Interviewer: The target is a phosphopantetheine-binding protein from Corynebacterium: MTAQRDRVAEFVCEILYIDDEDLIDGDDTDLREFGLDSVRFMMLLDALELTGEEGVVQRIFAVPTIRTLVEETCRR

The starting antibody Fv, numbered sequentially along each chain, is: VH: EVQLVESGGGLVQPGGSLRLSCAASGFTLRNHEMHWVRQAPGKGLEWVAYIFPYVNFTSYADSVKGRFTISADTSKNTAYLQMNSLRAEDTAVYYCARPDDSGERGSGGALDYWGQGTLVTVSS VL: DIQMTQSPSSLSASVGDRVTITCRASQSIYNSLAWYQQKPGKAPKLLIYSASSLESGVPSRFSGSRSGTDFTLTISSLQPEDFATYYCQQTEWGTPGTFGQGTKVEIK

The predicted pose of the binder on its target:
């Protein structure tokens, strides 16, 4: 989980063009603050090898955070 | 280059149905949001709906939920707005629009590309 | 839905004037705010995205700023081609993209 969390954070920071310091609430930081949009969401799904299945999309959409992304990578 | 062309507007009676099309070119619709925005004569802009075909996600304004359905046919690179149970207050010019998301950070959802609009008139 | 309260609804100004238009969001939307210009019979044109970023090809006399949930469009020196109606729109991902009511800028 820690290694997986660090990988997820790296993709998030790369795709949203931010640094770890910008994540003021850590893994619970609302990524919409940093310009998360549908295209960046698509890039995250592809980078993390997540499917666009309705359940996955709905859970991330509801709480768009690193914590949620990590949890989804663990479900797959 | 990006182009959006709406069609399918016209005169329809209250309670009737109409389907609008937004033909897209210069980009792959599957990978982008497509929005519908309407403007009643002499009034302001009202967001109606959007689709993100990549994950088949849709969202609607409260004023049209249950009556309108947005869809996309990615093989034709075309988005649709199916409008049912039309009312006089649905009379408007309907635009399709797309965010500019080609940069490293995109436009933050701001709508940079717009079609010319198609007029829908709901009247007896 | 997030409500966008735009003011004023109209204003009269002369060429060369500094013009300020404001929008207030009913809740935090971070920087997810766009400004559009619309002329009669035309589709809207994007001016400002992400609250303060100038769209390519838009003159530098246009600027946007944010203070909390208050957003401002400023035209530093009004030109004849700037007489139009202006709209703000909240653009936060995953929410209905609501517009302000519009501000008509007319020649004095």
């Amino acid at each position: 989980m820690t290694a997986q969390r660090d990988r997820v954070a790296e993709f998030v920071c790369e795709i949203l063009y931010i640094d770890d310091e910008d994540l003021i609430d850590g893994d619970d930081t609302d990524l919409r603050e940093f310009g998360l949009d549908s295209v960046r969401f698509m890039m995250l799904l592809d980078a993390l090898e997540l499917t666009g299945e309705e359940g996955v999309v709905q859970r991330i959409f509801a709480v768009p955070t690193i914590r949620t992304l990590v949890e989804e990578t663990c479900r797959r | 280059e990006v182009q959006l062309v709406e069609s399918g507007g016209g005169l329809v009676q209250p309670g009737g149905s109409l389907r609008l099309s937004c033909a897209a070119s210069g980009f792959t619709l599957r990978n982008h949001e497509m929005h519908w925005v309407r403007q009643a004569p002499g009034k302001g802009l009202e967001w109606v709906a959007y689709i993100f075909p990549y994950v088949n996600f849709t969202s609607y304004a409260d004023s049209v939920k249950g009556r309108f359905t947005i869809s996309a046919d990615t093989s034709k690179n075309t988005a649709y707005l199916q409008m049912n149970s039309l009312r006089a207050e649905d009379t408007a010019v309907y635009y399709c629009a797309r965010p500019d998301d080609s940069g490293e950070r995109g436009s933050g959802g701001a709508l940079d590309y717009w079609g010319q609009g198609t007029l829908v008139t709901v009247s007896s | 839905d997030i409500q966008m309260t735009q003011s004023p609804s109209s204003l009269s100004a002369s060429v060369g004037d500094r013009v300020t238009i404001t929008c207030r969001a009913s809740q935090s939307i971070y920087n997810s705010l766009a400004w559009y210009q619309q002329k009669p019979g035309k589709a809207p044109k994007l001016l400002i995205y992400s609250a303060s970023s100038l769209e390519s090809g838009v003159p530098s006399r246009f600027s946007g700023s944010r203070s909390g949930t208050d957003f401002t469009l400023t035209i530093s020196s009004l030109q004849p081609e700037d007489f139009a109606t202006y709209y703000c729109q909240q653009t936060e991902w995953g929410t209905p993209g609501t517009f302000g009511q519009g501000t008509k800028v007319e020649i004095k």

Designer: Every structure and binding outcome here comes from computation, not experiment.

Interviewer: What happens with heavy Tyr54Glu, Gly103Lys and Arg105Lys, plus light Tyr30Ser?

Designer: Predicted binding is greatly reduced. Heavy Glu54 loses the tyrosine's hydrogen bond to target Asp46, which may repel it. Heavy Lys105 gives up arginine's hold on target Tyr17, and light Ser30 no longer reaches target Asp30. No single substitution can be blamed.

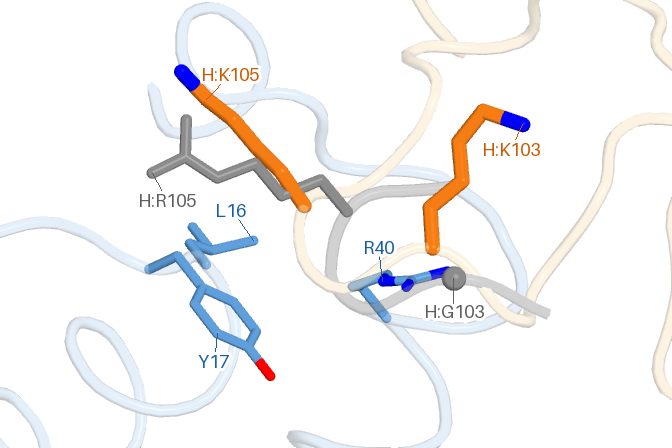
Heavy Arg105Lys and Gly103Lys, with old side chains gray, new ones orange, and target Leu16, Tyr17 and Arg40 blue. These views use one predicted model apiece and draw its polar contacts as dashes; a bond that most other predictions lack is treated as absent in the text.

Interviewer: And heavy Ser102Gly with Arg105Pro?

Designer: The modelled interaction gets stronger, making this variant the parent sequence. Heavy Pro105 trades a hydrogen bond to target Tyr17 for a seat against Leu16, Tyr17, Gly35 and Arg40. New backbone hydrogen bonds join heavy Gly102 to target Arg40, heavy Gly106 to target Gly35 and Asp37, and heavy Gly108 to target Asp37, though heavy Asp101 loses its contacts. Proline's rigid ring may help shape this CDR-H3 loop, but the substitutions arrive together.

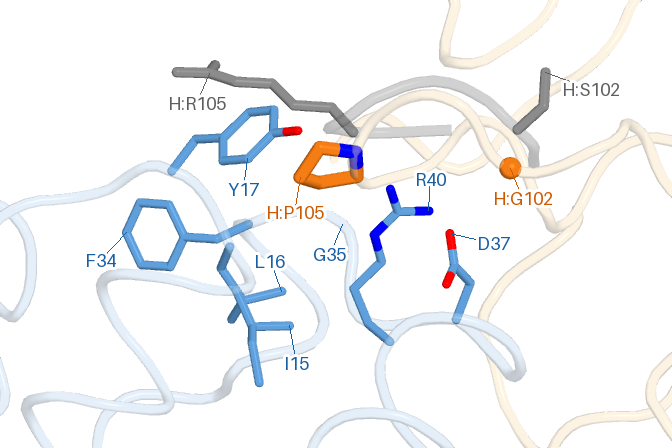
Heavy Arg105Pro and Ser102Gly, with target residues including Leu16, Tyr17, Gly35 and Arg40.

Interviewer: How about heavy Tyr54Trp, Pro105Asp, Gly108His and Gly109Arg?

Designer: That variant underperforms badly in silico. Heavy Asp105 has no stable contact, and the backbone bonds from heavy positions 106 and 108 disappear. Heavy Trp54 reaches target Leu45, apparently too little to offset the loosened loop.

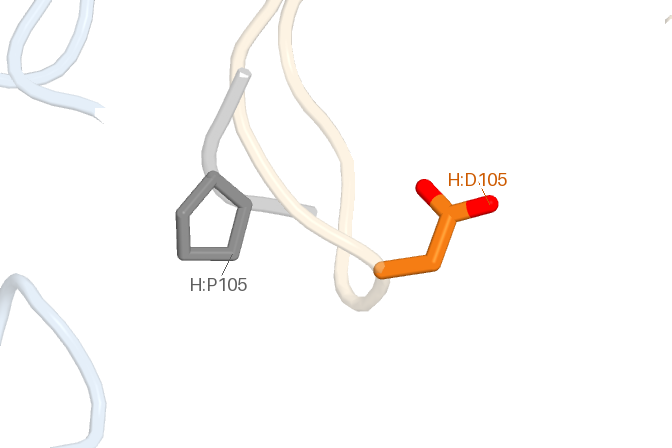
Heavy Pro105Asp, with the old binder overlaid on the new pose and no target residue close enough to draw.

Interviewer: What does light Trp93Leu do?

Designer: It improves predicted binding and is carried forward. Leucine still meets target Leu36, Asp37, Ser38 and Phe61, while giving up Arg32, Phe41, Ile60 and the hydrogen bond to Ser38. The contacts don't explain the gain; perhaps a smaller hydrophobic side chain fits more comfortably.

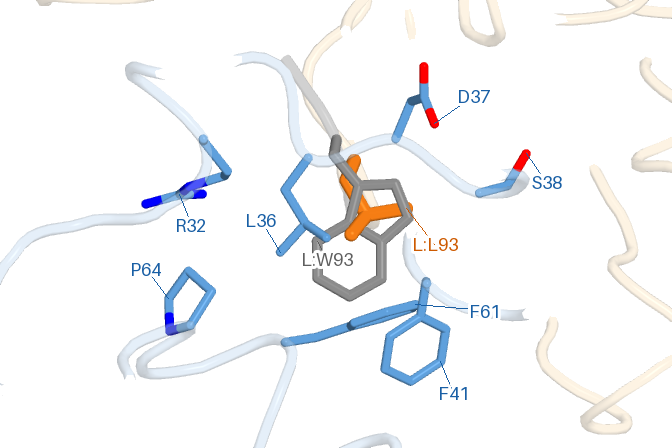
Light Trp93Leu amid target residues including Leu36, Asp37, Ser38 and Phe61.

Interviewer: And heavy Pro105Arg with light Glu92Leu?

Designer: Predicted binding is essentially unchanged, so the parent sequence stays. Heavy Arg105 only grazes the proline's site, and light Leu92 touches target Arg32 without glutamate's salt bridge. New backbone bonds from heavy Asp101 and Gly103 to target Arg40 may compensate, or the substitutions may offset each other.

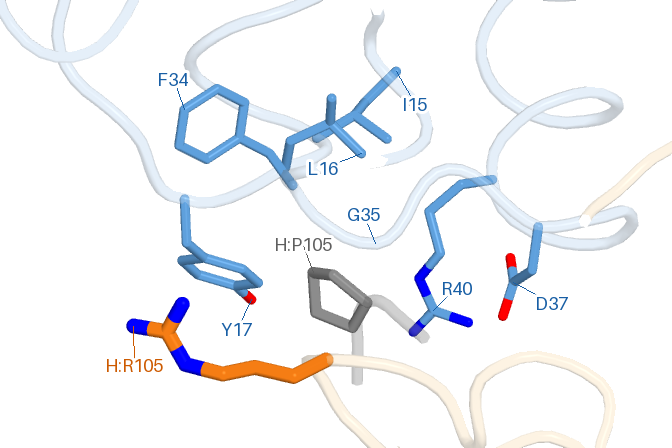
Heavy Pro105Arg near target residues including Tyr17, Gly35 and Arg40.

Interviewer: What about heavy Gly102Phe alone?

Designer: The modelled interaction holds level, and the substitution is left behind. The backbone bond to target Arg40 goes and the ring finds no lasting partner, suggesting that bond is dispensable.

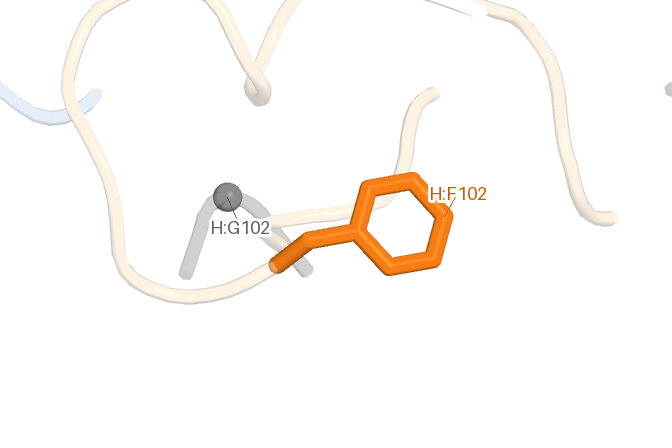
Heavy Gly102Phe, with the old binder overlaid on the new pose and no target residue within drawing range.

Interviewer: Take heavy Tyr54Phe, Glu104Gly and Ser107His, with light Tyr30His.

Designer: Together they are expected to hurt. Heavy Phe54 lacks the hydroxyl that bonds to target Asp46, and heavy His107 loses a backbone bond to target Asp37. Light His30 preserves the tyrosine's contacts, so the heavy chain seems the likelier cause.

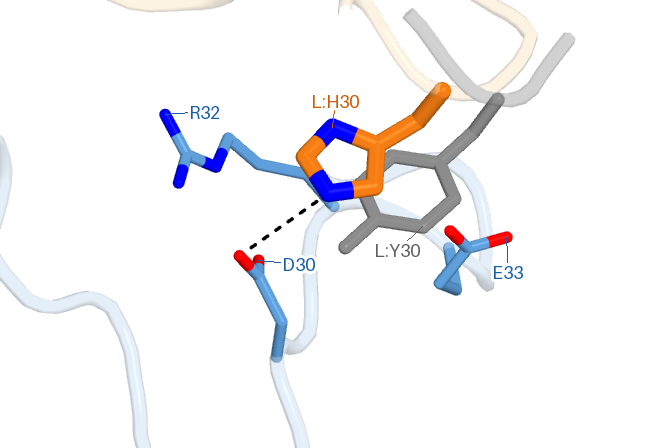
Light Tyr30His beside target Asp30, Arg32 and Glu33.

Interviewer: How does heavy Asn31Leu fare?

Designer: It performs about like the parent sequence in silico and isn't kept. Either side chain merely brushes target Met42, so the added hydrophobicity apparently goes unused.

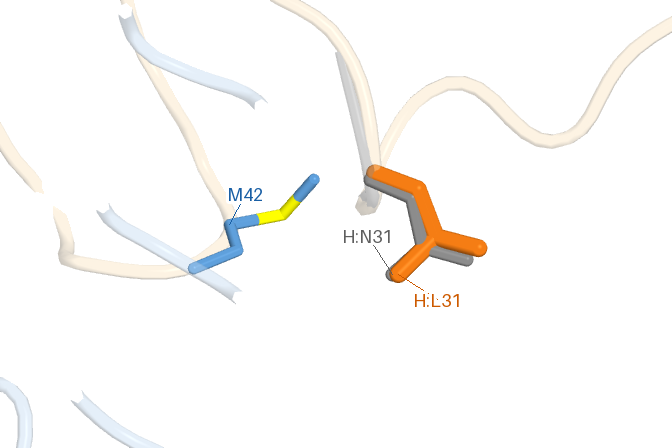
Heavy Asn31Leu beside target Met42.

Interviewer: And heavy Tyr54Phe with Gly106Tyr?

Designer: The modelled interaction gets much weaker. Heavy Phe54 gains target Phe41, Thr51 and Val57 as neighbors but loses the bond to Asp46. Heavy Tyr106 loses glycine's backbone bonds to target Gly35 and Asp37, possibly because its bulky ring displaces the loop.

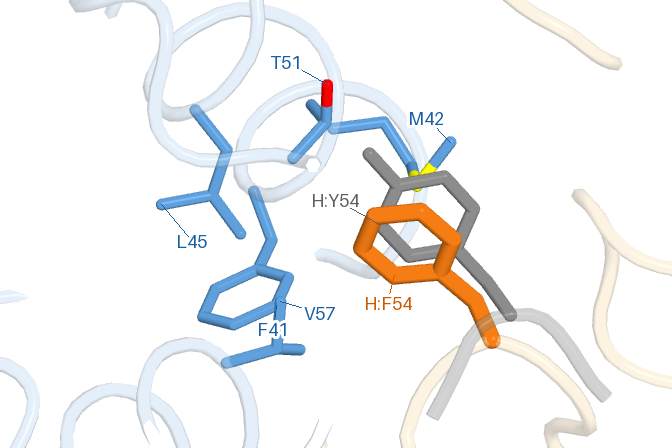
Heavy Tyr54Phe with target Phe41, Met42, Leu45, Thr51 and Val57, the old binder overlaid on the new pose.

Interviewer: What comes of heavy Phe57Tyr and Pro105Tyr?

Designer: Predicted binding is sharply reduced. Heavy Tyr57 still rests against target Val57 and Phe61. Heavy Tyr105, however, disengages, and neighboring Gly106 loses its backbone bonds, pointing to the proline's replacement as the likelier problem.

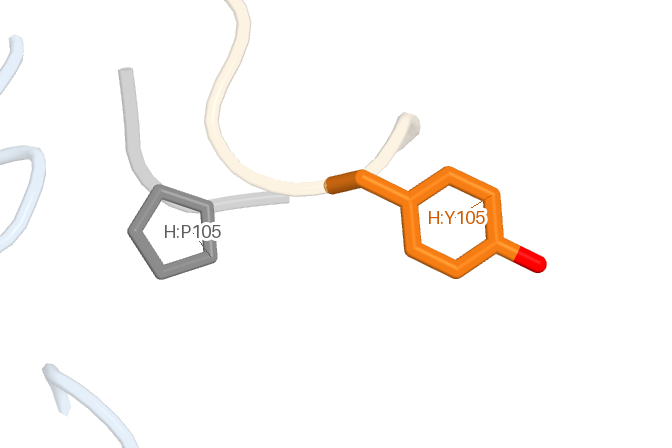
Heavy Pro105Tyr, with the old binder overlaid on the new pose and no target residue near enough to show.

Interviewer: Consider heavy Tyr54Val, Pro105Arg and Ser107Tyr, plus light Leu93Phe.

Designer: In silico, this underperforms by a wide margin. Heavy Val54 cannot bond to target Asp46, heavy Arg105 finds no stable partner, and heavy Tyr107 exchanges its backbone bond to target Asp37 for contact with Phe34 and Gly35. Light Phe93 additionally reaches target Arg32 and Phe41 without rescuing the variant.

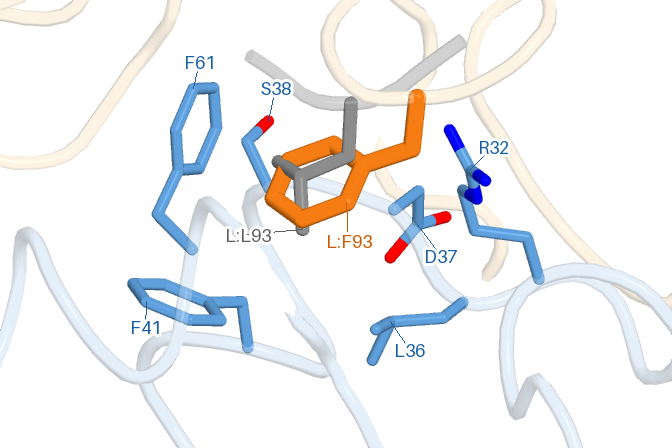
Light Leu93Phe with target Arg32, Leu36, Asp37, Ser38, Phe41 and Phe61.

Interviewer: What about heavy Asn31Tyr, Pro99Asn and Gly106Asp, plus light Glu92Leu?

Designer: Predicted binding is improved, and all four enter the parent sequence. Heavy Tyr31 settles against target Met42, a good partner for an aromatic ring, while heavy Asn99 skims target Ser38 and Val39. Heavy Asp106 keeps glycine's backbone bonds and adds close contact with target Gly35. Light Leu92 forfeits the salt bridge to target Arg32, but light Leu93 now touches that arginine and bonds to it through the backbone. The credit can't be assigned to any one substitution.

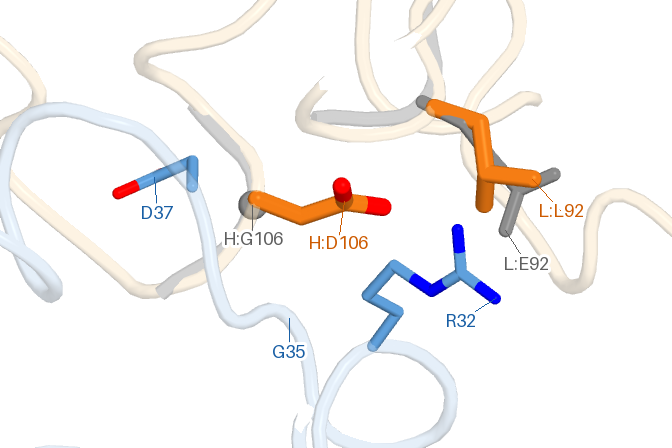
Heavy Gly106Asp and light Glu92Leu with target Arg32, Gly35 and Asp37.

Interviewer: And heavy Glu33Pro?

Designer: It weakens the modelled interaction. Proline still touches target Ser38 but cannot reproduce glutamate's hydrogen bond. That loss is a plausible cause, though proline may also strain the backbone.

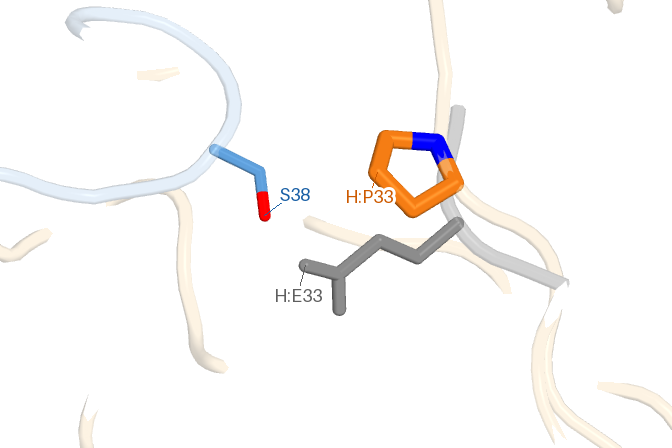
Heavy Glu33Pro beside target Ser38.

Interviewer: How do heavy Tyr31Ser, Pro105Arg and Asp106Glu fare with light Tyr30Gly?

Designer: Predicted binding is reduced. Heavy Arg105 retains only target Tyr17, and the longer heavy Glu106 loses the backbone bonds to target Gly35 and Asp37 despite keeping the charge. Light Gly30 substitutes a backbone bond to target Glu33 for the ring's broad contact.

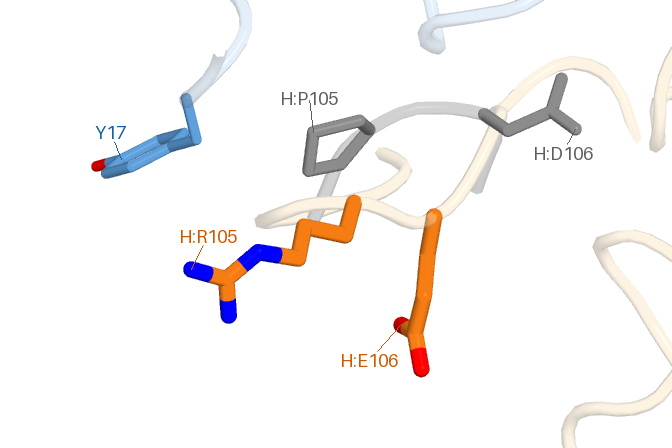
Heavy Pro105Arg and Asp106Glu with target Tyr17, the old binder overlaid on the new pose.

Interviewer: And heavy Asp100Val with light Tyr30Trp, Leu93Tyr and Gly94Trp?

Designer: The combination is expected to hurt severely. Light Trp94 reaches target Leu36 and Phe61, but light Tyr93 keeps only target Arg32, and light Trp30 comes away altogether. So many large rings may crowd one another.

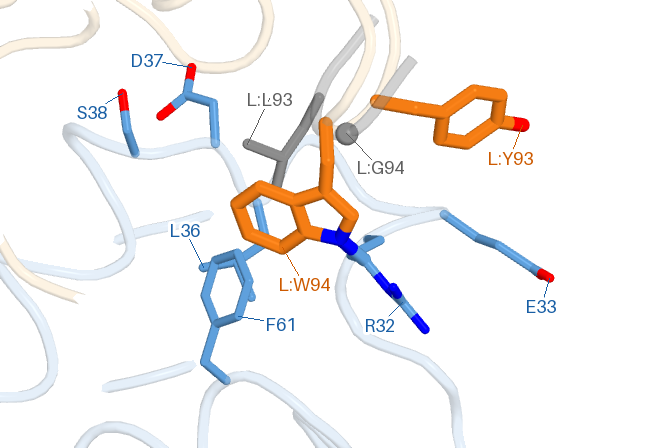
Light Leu93Tyr and Gly94Trp with target residues including Arg32, Leu36 and Phe61, the old binder overlaid on the new pose.

Interviewer: What does light Gly94Thr do alone?

Designer: The modelled interaction becomes far weaker. Threonine leans on target Phe61, which glycine scarcely reaches, so contacts don't explain the drop. The loop may need glycine's small size or backbone freedom.

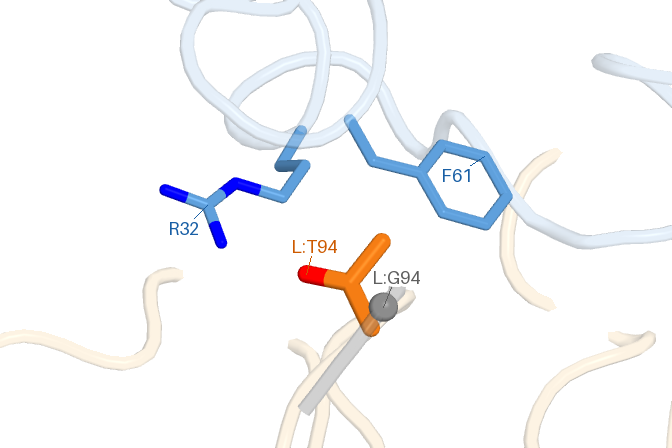
Light Gly94Thr with target Arg32 and Phe61.

Interviewer: How about heavy Gly102Glu and Gly109Ser?

Designer: Predicted binding stays about the same, and neither is adopted. Heavy Glu102 drops the backbone bond to target Arg40, while heavy Gly103 gains one to target Tyr17. Heavy Ser109 remains peripheral. Heavy Asp106 now sits near the like-charged target Asp37, so small gains and losses may cancel.

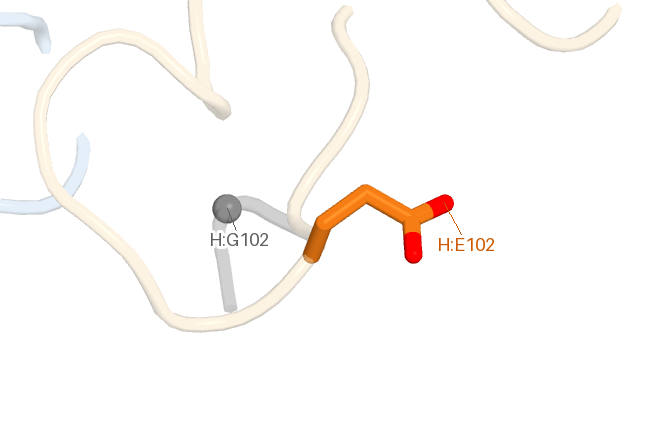
Heavy Gly102Glu, with the old binder overlaid on the new pose and no target residue close enough to draw.

Interviewer: Which design comes out best overall?

Designer: The one carrying heavy Asn31Tyr, Pro99Asn, Ser102Gly, Arg105Pro and Gly106Asp, with light Glu92Leu and Trp93Leu. It far outperforms the start in silico, with a confidently predicted interface. Its sequence is: VH: EVQLVESGGGLVQPGGSLRLSCAASGFTLRYHEMHWVRQAPGKGLEWVAYIFPYVNFTSYADSVKGRFTISADTSKNTAYLQMNSLRAEDTAVYYCARNDDGGEPDSGGALDYWGQGTLVTVSS VL: DIQMTQSPSSLSASVGDRVTITCRASQSIYNSLAWYQQKPGKAPKLLIYSASSLESGVPSRFSGSRSGTDFTLTISSLQPEDFATYYCQQTLLGTPGTFGQGTKVEIK

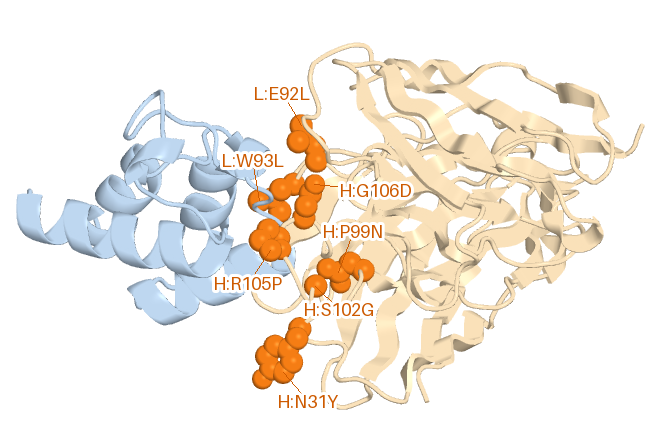
The whole final complex, with the target pale blue, the binder pale orange and side chains that differ from the start as orange spheres.

Interviewer: So what does this target want from a binder?

Designer: The predictions favor a CDR-H3 that lays its backbone, at heavy positions 106 to 108, along target Gly35 and Asp37, with heavy Pro105 against target Leu16 and Tyr17. Variants replacing that proline at best break even, though all carry other substitutions. Glycine or aspartate at heavy 106 supports those backbone bonds, while heavy 102 tolerates very different side chains.

Along the target helix, they favor a hydrogen-bonding glutamate at heavy 33 for target Ser38, and tyrosine at heavy 54 for target Met42 and Asp46. Heavy Tyr31 and Phe52 also cover target Met42, and the hydrophobic heavy Val55 and Phe57 cover target Val57, though their individual worth is unresolved.

On the light chain, they favor Tyr30 against target Asp30, Arg32 and Glu33, leucine over tryptophan at light 93, and glycine at light 94. The salt bridge from light 92 appears optional. They argue against enlarging light Gly94, removing the hydrogen-bonding groups at heavy 33 and 54, or putting bulky rings at heavy 105 to 107, even where doing so creates new contacts.